A nanobody against an Actinomadura acyl carrier protein

The starting design was a nanobody that lay against a largely helical face of an Actinomadura acyl carrier protein, using its three CDR loops and part of its framework. All structures and binding outcomes here are computational predictions, and none came from an assay.

Starting nanobody: QVQLQESGGGLVQAGGSLRLSCAASGNTDWIGMQGWYRQAPGKERELVASIQRQEMLPYADSVKGRFTISRDNAKNTVYLQMNSLKPEDTAVYYCAAFLMHHGIGESHRYGVHTYWGQGTQVTVSS

Target: MQEHTRQRPTSEALRAMVAEIMEIDVGEVTPEASFPTDLGMDSLQKTAVVVAMEQRFGVTLAPEQAAEARSVDDLLRLVGGEV

Predicted structure:
């Protein structure tokens, strides 16, 4: 019961997660929207996104890589990357 | 559902101190992160300090060395100790909490929900 069903991250799932944390419409969270400048995301909100992503998808992000990611596309590249 | 109640705001002279409290009630077992935000008139809301259960996160540069966040787990209460207050610290201070596993319709999927207090005014006179 501690492990939930793991799903591959998709842009749609990450966009929805970000939108819920930021309390904004998912349409504002385009895949390329900048977390700090376009969405106004602060460090606590970003930490919440990273933690939720790690728990939902069963992934682990290196702290430096997570710190450098600034969009949904960046997060997808870190976890699904090369495709 | 979580409810957050701030207290401790008020009027203080520059150089003074205040301690803000944020008491959480309701189903608090899933609160993962909490923080203090402030919003001055005509400015955007800004994160001031935050805490995850076992780790403090970085403070805003403008308050480093003057503000300290702490948590009393037995009381489900987060504090913001504010020292060496300046007129530019004048703002409404809000407590926020993020629940990592709060149920959303499809309850077997996790979600994140943000809860806010109603705010407490801090006014620092020169």
């Amino acid at each position: 019961m501690q492990e939930h069903t793991r799903q591959r991250p998709t842009s749609e799932a990450l966009r929805a997660m970000v939108a819920e944390i930021m309390e904004i419409d998912v349409g504002e969270v385009t895949p390329e929207a900048s977390f700090p400048t376009d969405l106004g995301m602060d460090s606590l909100q970003k930490t919440a996104v990273v933690v939720a992503m790690e728990q939902r998808f069963g992934v682990t992000l290196a702290p430096e890589q997570a710190a450098e990611a600034r969009s949904v596309d960046d997060l997808l590249r870190l976890v699904g990357g090369e495709v | 559902q979580v409810q957050l109640q701030e207290s401790g705001g008020g009027l203080v002279q520059a150089g003074g101190s205040l301690r803000l409290s944020c008491a959480a009630s309701g189903n608090t077992d899933w609160i993962g992160m909490q923080g203090w935000y402030r919003q001055a008139p005509g400015k955007e809301r800004e994160l001031v300090a935050s805490i995850q259960r076992q780790e403090m996160l970085p403070y805003a540069d403008s308050v480093k060395g003057r503000f300290t966040i702490s948590r009393d787990n037995a009381k489900n209460t987060v504090y913001l100790q504010m020292n060496s207050l300046k007129p530019e610290d004048t703002a409404v201070y809000y407590c926020a909490a993020f629940l990592m596993h709060h149920g959303i319709g499809e309850s077997h999927r996790y979600g994140v929900h943000t809860y806010w207090g109603q705010g407490t005014q801090v006014t620092v006179s020169s």

Numbering is sequential along each chain, not by an antibody scheme. Binder M33, L47, S50, F98, M100 and V112 covered a greasy patch around target I21, L44, A48 and A52. Framework Y37 and W116 hydrogen-bonded to target D42 and E23, respectively. Each variant was built on the running best, initially this design, and compared with it.

The first variant combined F98->A and Y110->I in CDR3. F98 had touched target I21, L44, Q45 and A48, and Y110 target R56. The pair was predicted to be harmful. No reliable binding pose emerged, perhaps because two contacting rings were lost together.

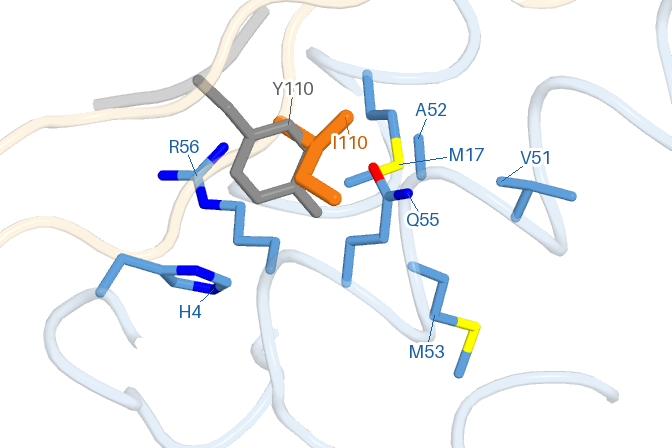
Y110->I is overlaid on the earlier pose near target Q55 and R56, with the old side chain gray, the new one orange and target residues blue. The close-ups each come from a single predicted structure, whose polar contacts are dashed; only those that persist from model to model count as bonds in the text.

Next came M33->V in CDR1, against target L44, T47 and A48, and T114->M in CDR3, where threonine had hydrogen-bonded to the backbone of target I21. These edits were expected to help and entered the running best. V33 kept the same partners and M114 lay against target L44, so added hydrophobic burial may have outweighed the lost bond.

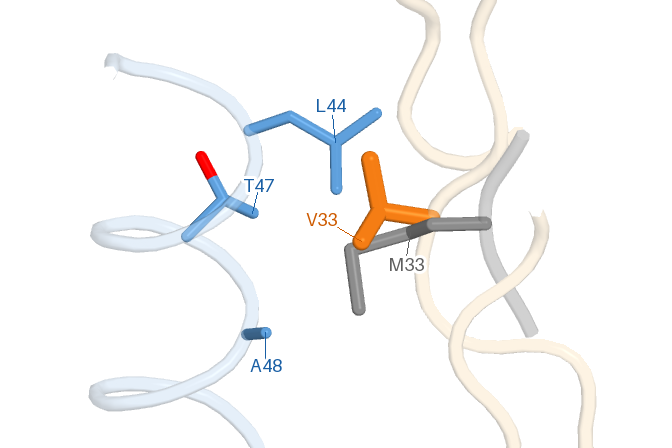
M33->V is shown with target L44, T47 and A48.

Q52->T and P58->N in CDR2 came with H102->P in CDR3. Q52 had rested on target T47, P58 had grazed target S43, and H102 had no regular partner. The set was predicted to be harmful. N58 gained a hydrogen bond to S43, but T52 and binder L57 drew away from T47, and binder Y110 left target Q55 and R56, probably a poor trade.

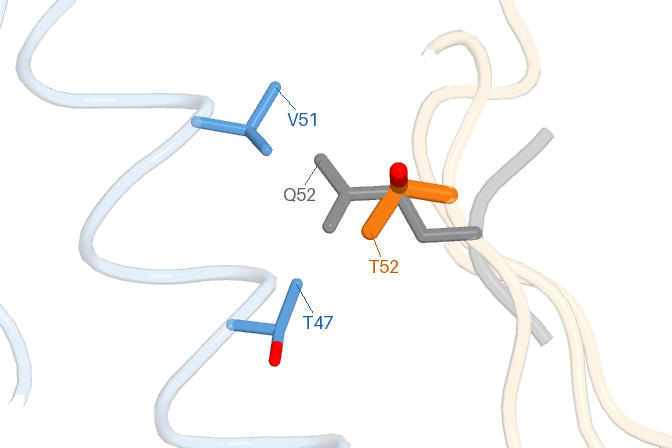
Q52->T is shown with target T47 and V51.

S50->D in CDR2 and M114->F changed two residues resting on target L44, and were expected to hurt. D50 hydrogen-bonded to target S43, but the pose moved and F114 only skimmed L44. A charge beside leucine or an ill-fitting ring could have been responsible.

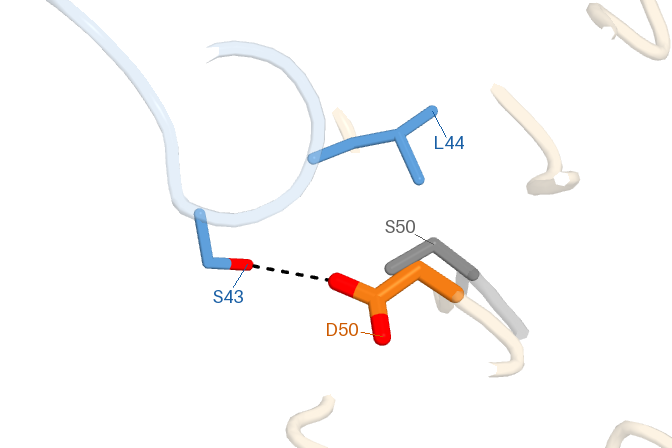
S50->D appears beside target S43 and L44.

Q34->Y altered a CDR1 residue that had brushed target L44, and S50->N one that had met it more fully. This variant was predicted to be harmful. Y34 stayed marginal and N50 hydrogen-bonded to target S43, which apparently did not offset binder Y110 losing its packing against target Q55 and R56.

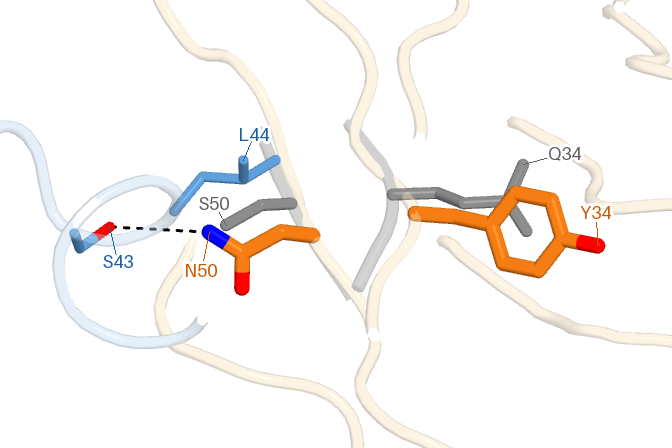
S50->N and Q34->Y appear beside target S43 and L44.

V33->I, G35->N and Y110->N followed. V33 had covered target L44, T47 and A48, G35 had grazed L44, and Y110 had met target Q55 and R56. The edits were expected to hurt badly. The nanobody could not be placed reliably, possibly because larger CDR1 side chains crowded L44.

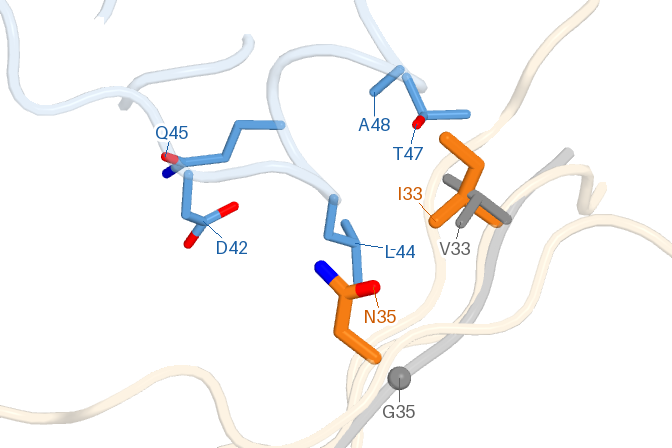
V33->I and G35->N are overlaid on the earlier pose near target L44, T47 and A48.

V33->R changed the same valine, alongside F98->M at a ring touching target I21, A48 and A52. The combination was predicted to be very harmful. No convincing complex formed, and a long, charged side chain on the greasy patch was a plausible cause.

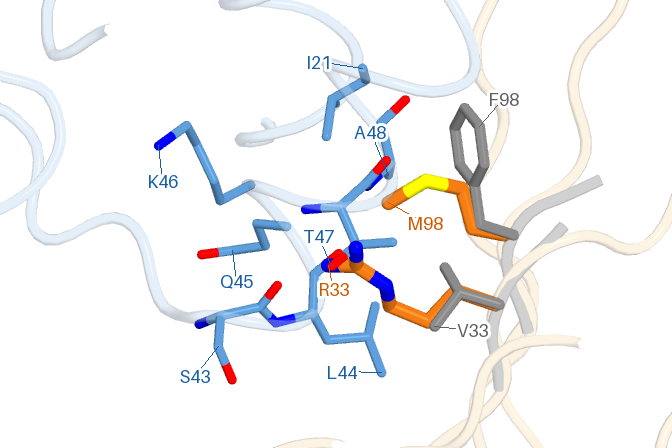
V33->R and F98->M are overlaid on the earlier pose near target I21, L44 and A48.

M56->V changed a CDR2 residue without a regular partner, and V112->Y a CDR3 residue on target M17, E20 and I21. Predicted to be helpful, the pair joined the running best. Y112 kept those contacts, added target A52 and hydrogen-bonded through its backbone to E20. V56 stayed clear, making the tyrosine the likelier contributor, though it was not tried alone.

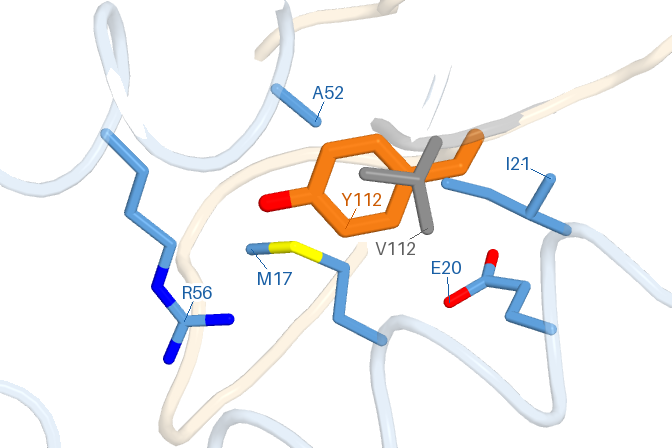
V112->Y is shown with target M17, E20, I21 and A52.

Q34->E, at the fringe of target L44, was paired with F98->W, over target I21 and A48. They were expected to hurt. E34 remained peripheral, while W98 left I21 and reached target V51 and A52. Binder V33 lost A48, suggesting that the larger ring displaced it.

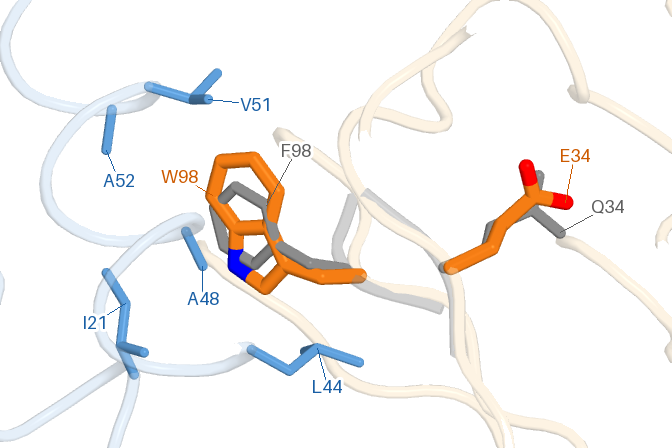
F98->W and Q34->E appear with target I21, L44, A48, V51 and A52.

L57->I edited a CDR2 contact with target T47, and Y112->R replaced the ring on target M17, E20, I21 and A52. The variant was predicted to be very harmful. I57 still reached T47, but R112 held nothing consistently, pointing to lost aromatic packing as the likely cost.

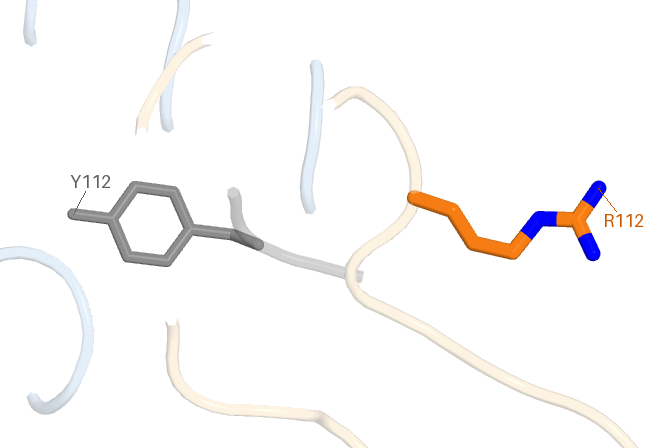
Y112->R is shown with the old binder overlaid on the new pose and no target residue near enough to draw.

In CDR3, S107->Y changed a residue with no lasting contact, and Y110->V one leaning on target R56. These edits were expected to hurt. Neither new side chain engaged the target, so losing the R56 contact may have mattered.

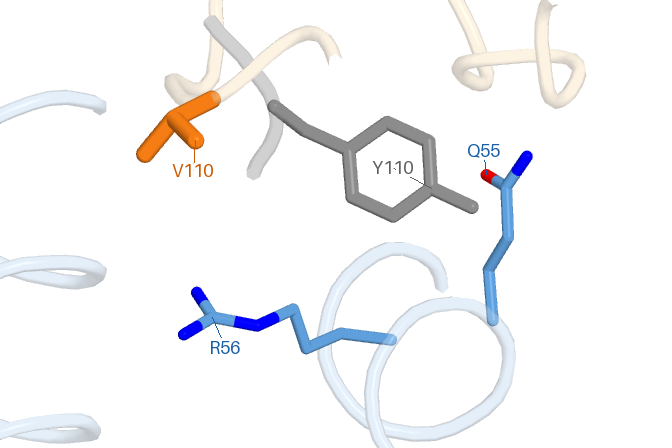
Y110->V is shown with target Q55 and R56.

W30->N, at an unengaged CDR1 position, accompanied S50->W, against target L44. Together they were expected to hurt severely. N30 stayed clear and W50 spread over target S43, L44 and T47. Binder V33 lost target A48 and binder L57 lost T47, as though tryptophan had wedged them away.

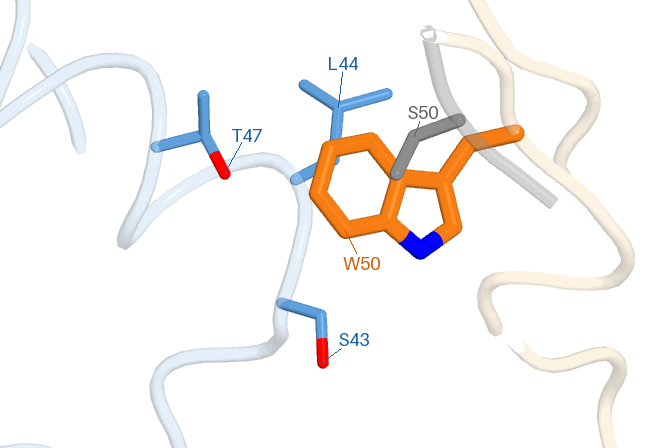
S50->W appears with target S43, L44 and T47.

L57->Y replaced the leucine on target T47, and R109->Y a CDR3 arginine with no stable partner. The pair was predicted to be harmful. Y57 kept T47 and Y109 stayed free, so the contacts offered no explanation.

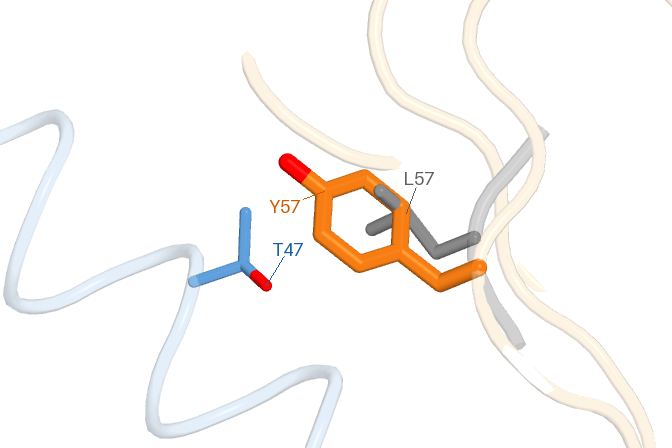
L57->Y is shown beside target T47.

F98->L and Y110->F altered the rings lying on target I21 and A48 and on target R56, respectively. They were expected to hurt. Both replacements kept their partners, leaving the cause unclear, though the ring at 98 or the hydroxyl at 110 may have contributed.

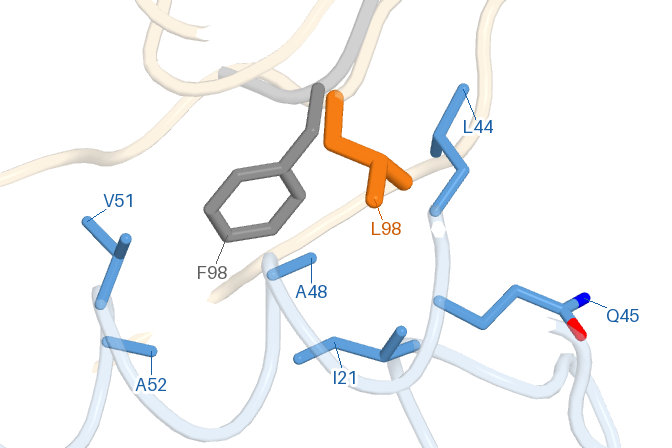
F98->L is shown with target I21, L44 and A48.

S50->M, on target L44, came with G105->D and G111->S in CDR3. G105 had no regular contact and G111 had brushed target E20. The set was predicted to be harmless but no improvement, and was not kept. M50 touched target S43 and L44 while D105 and S111 added nothing. Any gain was perhaps cancelled as binder V33 left target A48 and binder L47 left target D42.

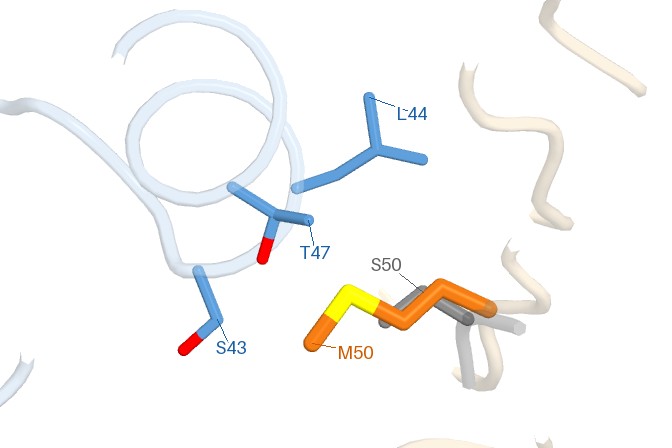
S50->M appears with target S43, L44 and T47.

G35->F changed the glycine grazing target L44, and Y112->F the tyrosine on target M17, E20, I21 and A52. This variant was predicted to be very harmful. It had no dependable pose, probably because a ring could not fit where glycine had been.

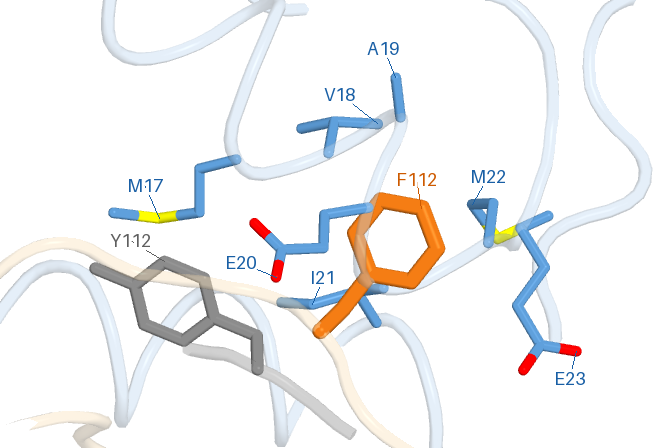
Y112->F is overlaid on the earlier pose near target M17, E20 and I21.

V33->Y, over target L44, T47 and A48, was combined with M100->N in CDR3, over target A52 and Q55. The edits were expected to hurt greatly. The nanobody's placement became uncertain, which could reflect crowding at 33, lost hydrophobic contact at 100, or both.

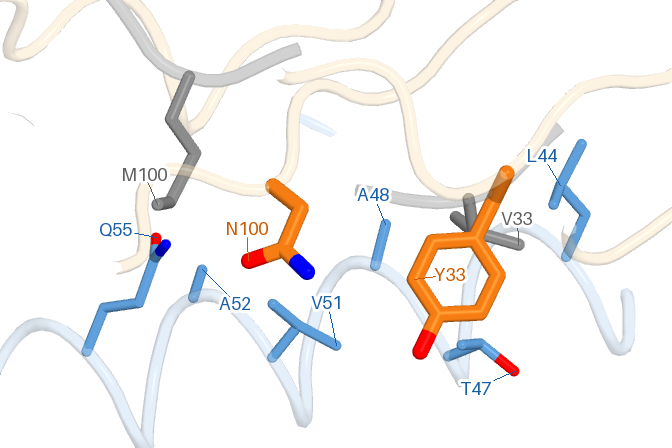
V33->Y and M100->N appear with target L44, T47, A48, A52 and Q55.

Q34->D and G35->A changed neighbors that had only skimmed target L44. They were predicted to be very harmful, and no trustworthy pose was found. Even a methyl group may have been too much at 35, although the new charge at 34 could also have been responsible.

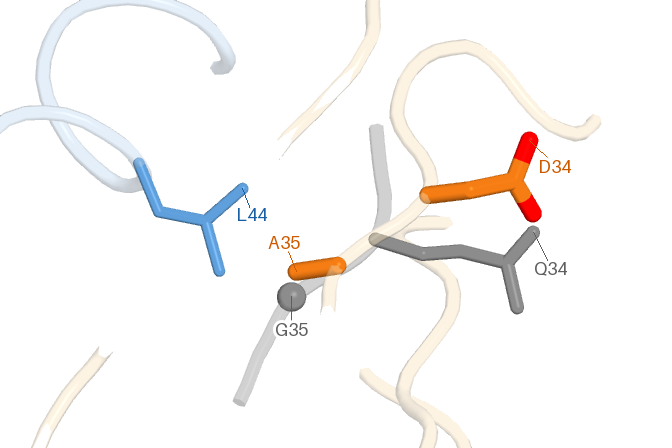
G35->A and Q34->D are shown beside target L44.

F98->Y, S107->K and Y112->F all lay in CDR3. F98 had touched target I21 and A48, S107 nothing consistently, and Y112 target M17, E20, I21 and A52. The variant was expected to help and became the running best. Y98 added target V51 and A52, F112 moved to target V51 and Q55, and K107 stayed free. Binder W116 regained its hydrogen bond to target E23, while binder M100 left A52 and Q55. The two rings may have covered this helix better, but no edit could be credited alone.

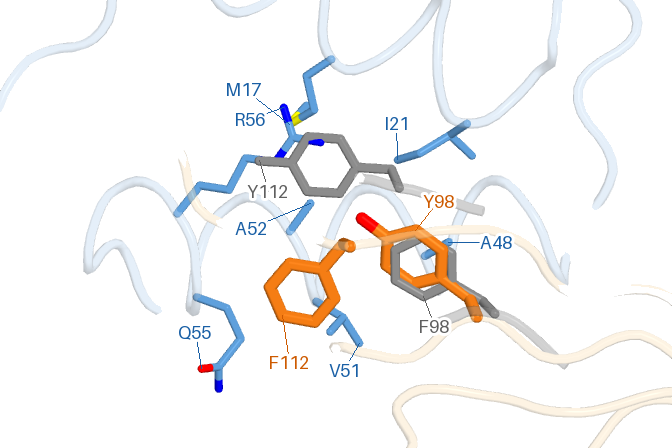
Y112->F and F98->Y appear with target I21, A48, V51, A52 and Q55.

That variant was the best overall and was predicted to bind far better than the start, with a confidently modelled interface. Its net edits were M33->V, M56->V, F98->Y, S107->K, V112->F and T114->M.

Final nanobody: QVQLQESGGGLVQAGGSLRLSCAASGNTDWIGVQGWYRQAPGKERELVASIQRQEVLPYADSVKGRFTISRDNAKNTVYLQMNSLKPEDTAVYYCAAYLMHHGIGEKHRYGFHMYWGQGTQVTVSS

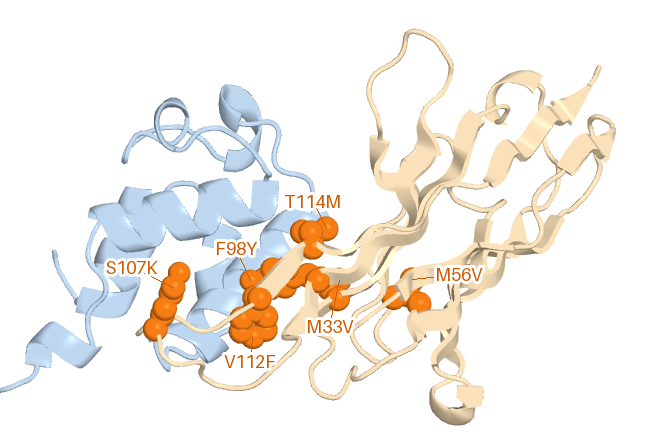
The final complex has the target in pale blue and the binder in pale orange, with side chains that differ from the start as orange spheres.

Against this target, the predictions favored close hydrophobic cover of its I21 and its helix from L44 to Q55. On the binder, that meant a compact valine at 33, single aromatic rings at 98 and 112, and a flexible methionine at 114. Binder L47 and S50 supported target L44, binder Q52 and L57 held target T47, and framework Y37 and W116 hydrogen-bonded to the target's acidic D42 and E23.

The predictions also favored keeping binder G35 and Y110, although neither was a main contact in the final complex. They disfavored arginine at binder 33 or 112, extra bulk at 33, tryptophan at 50 or 98, and loss of the ring at 98. New hydrogen bonds to target S43 never came with a predicted improvement. Because edits always came in groups, these preferences for single positions remain inferences.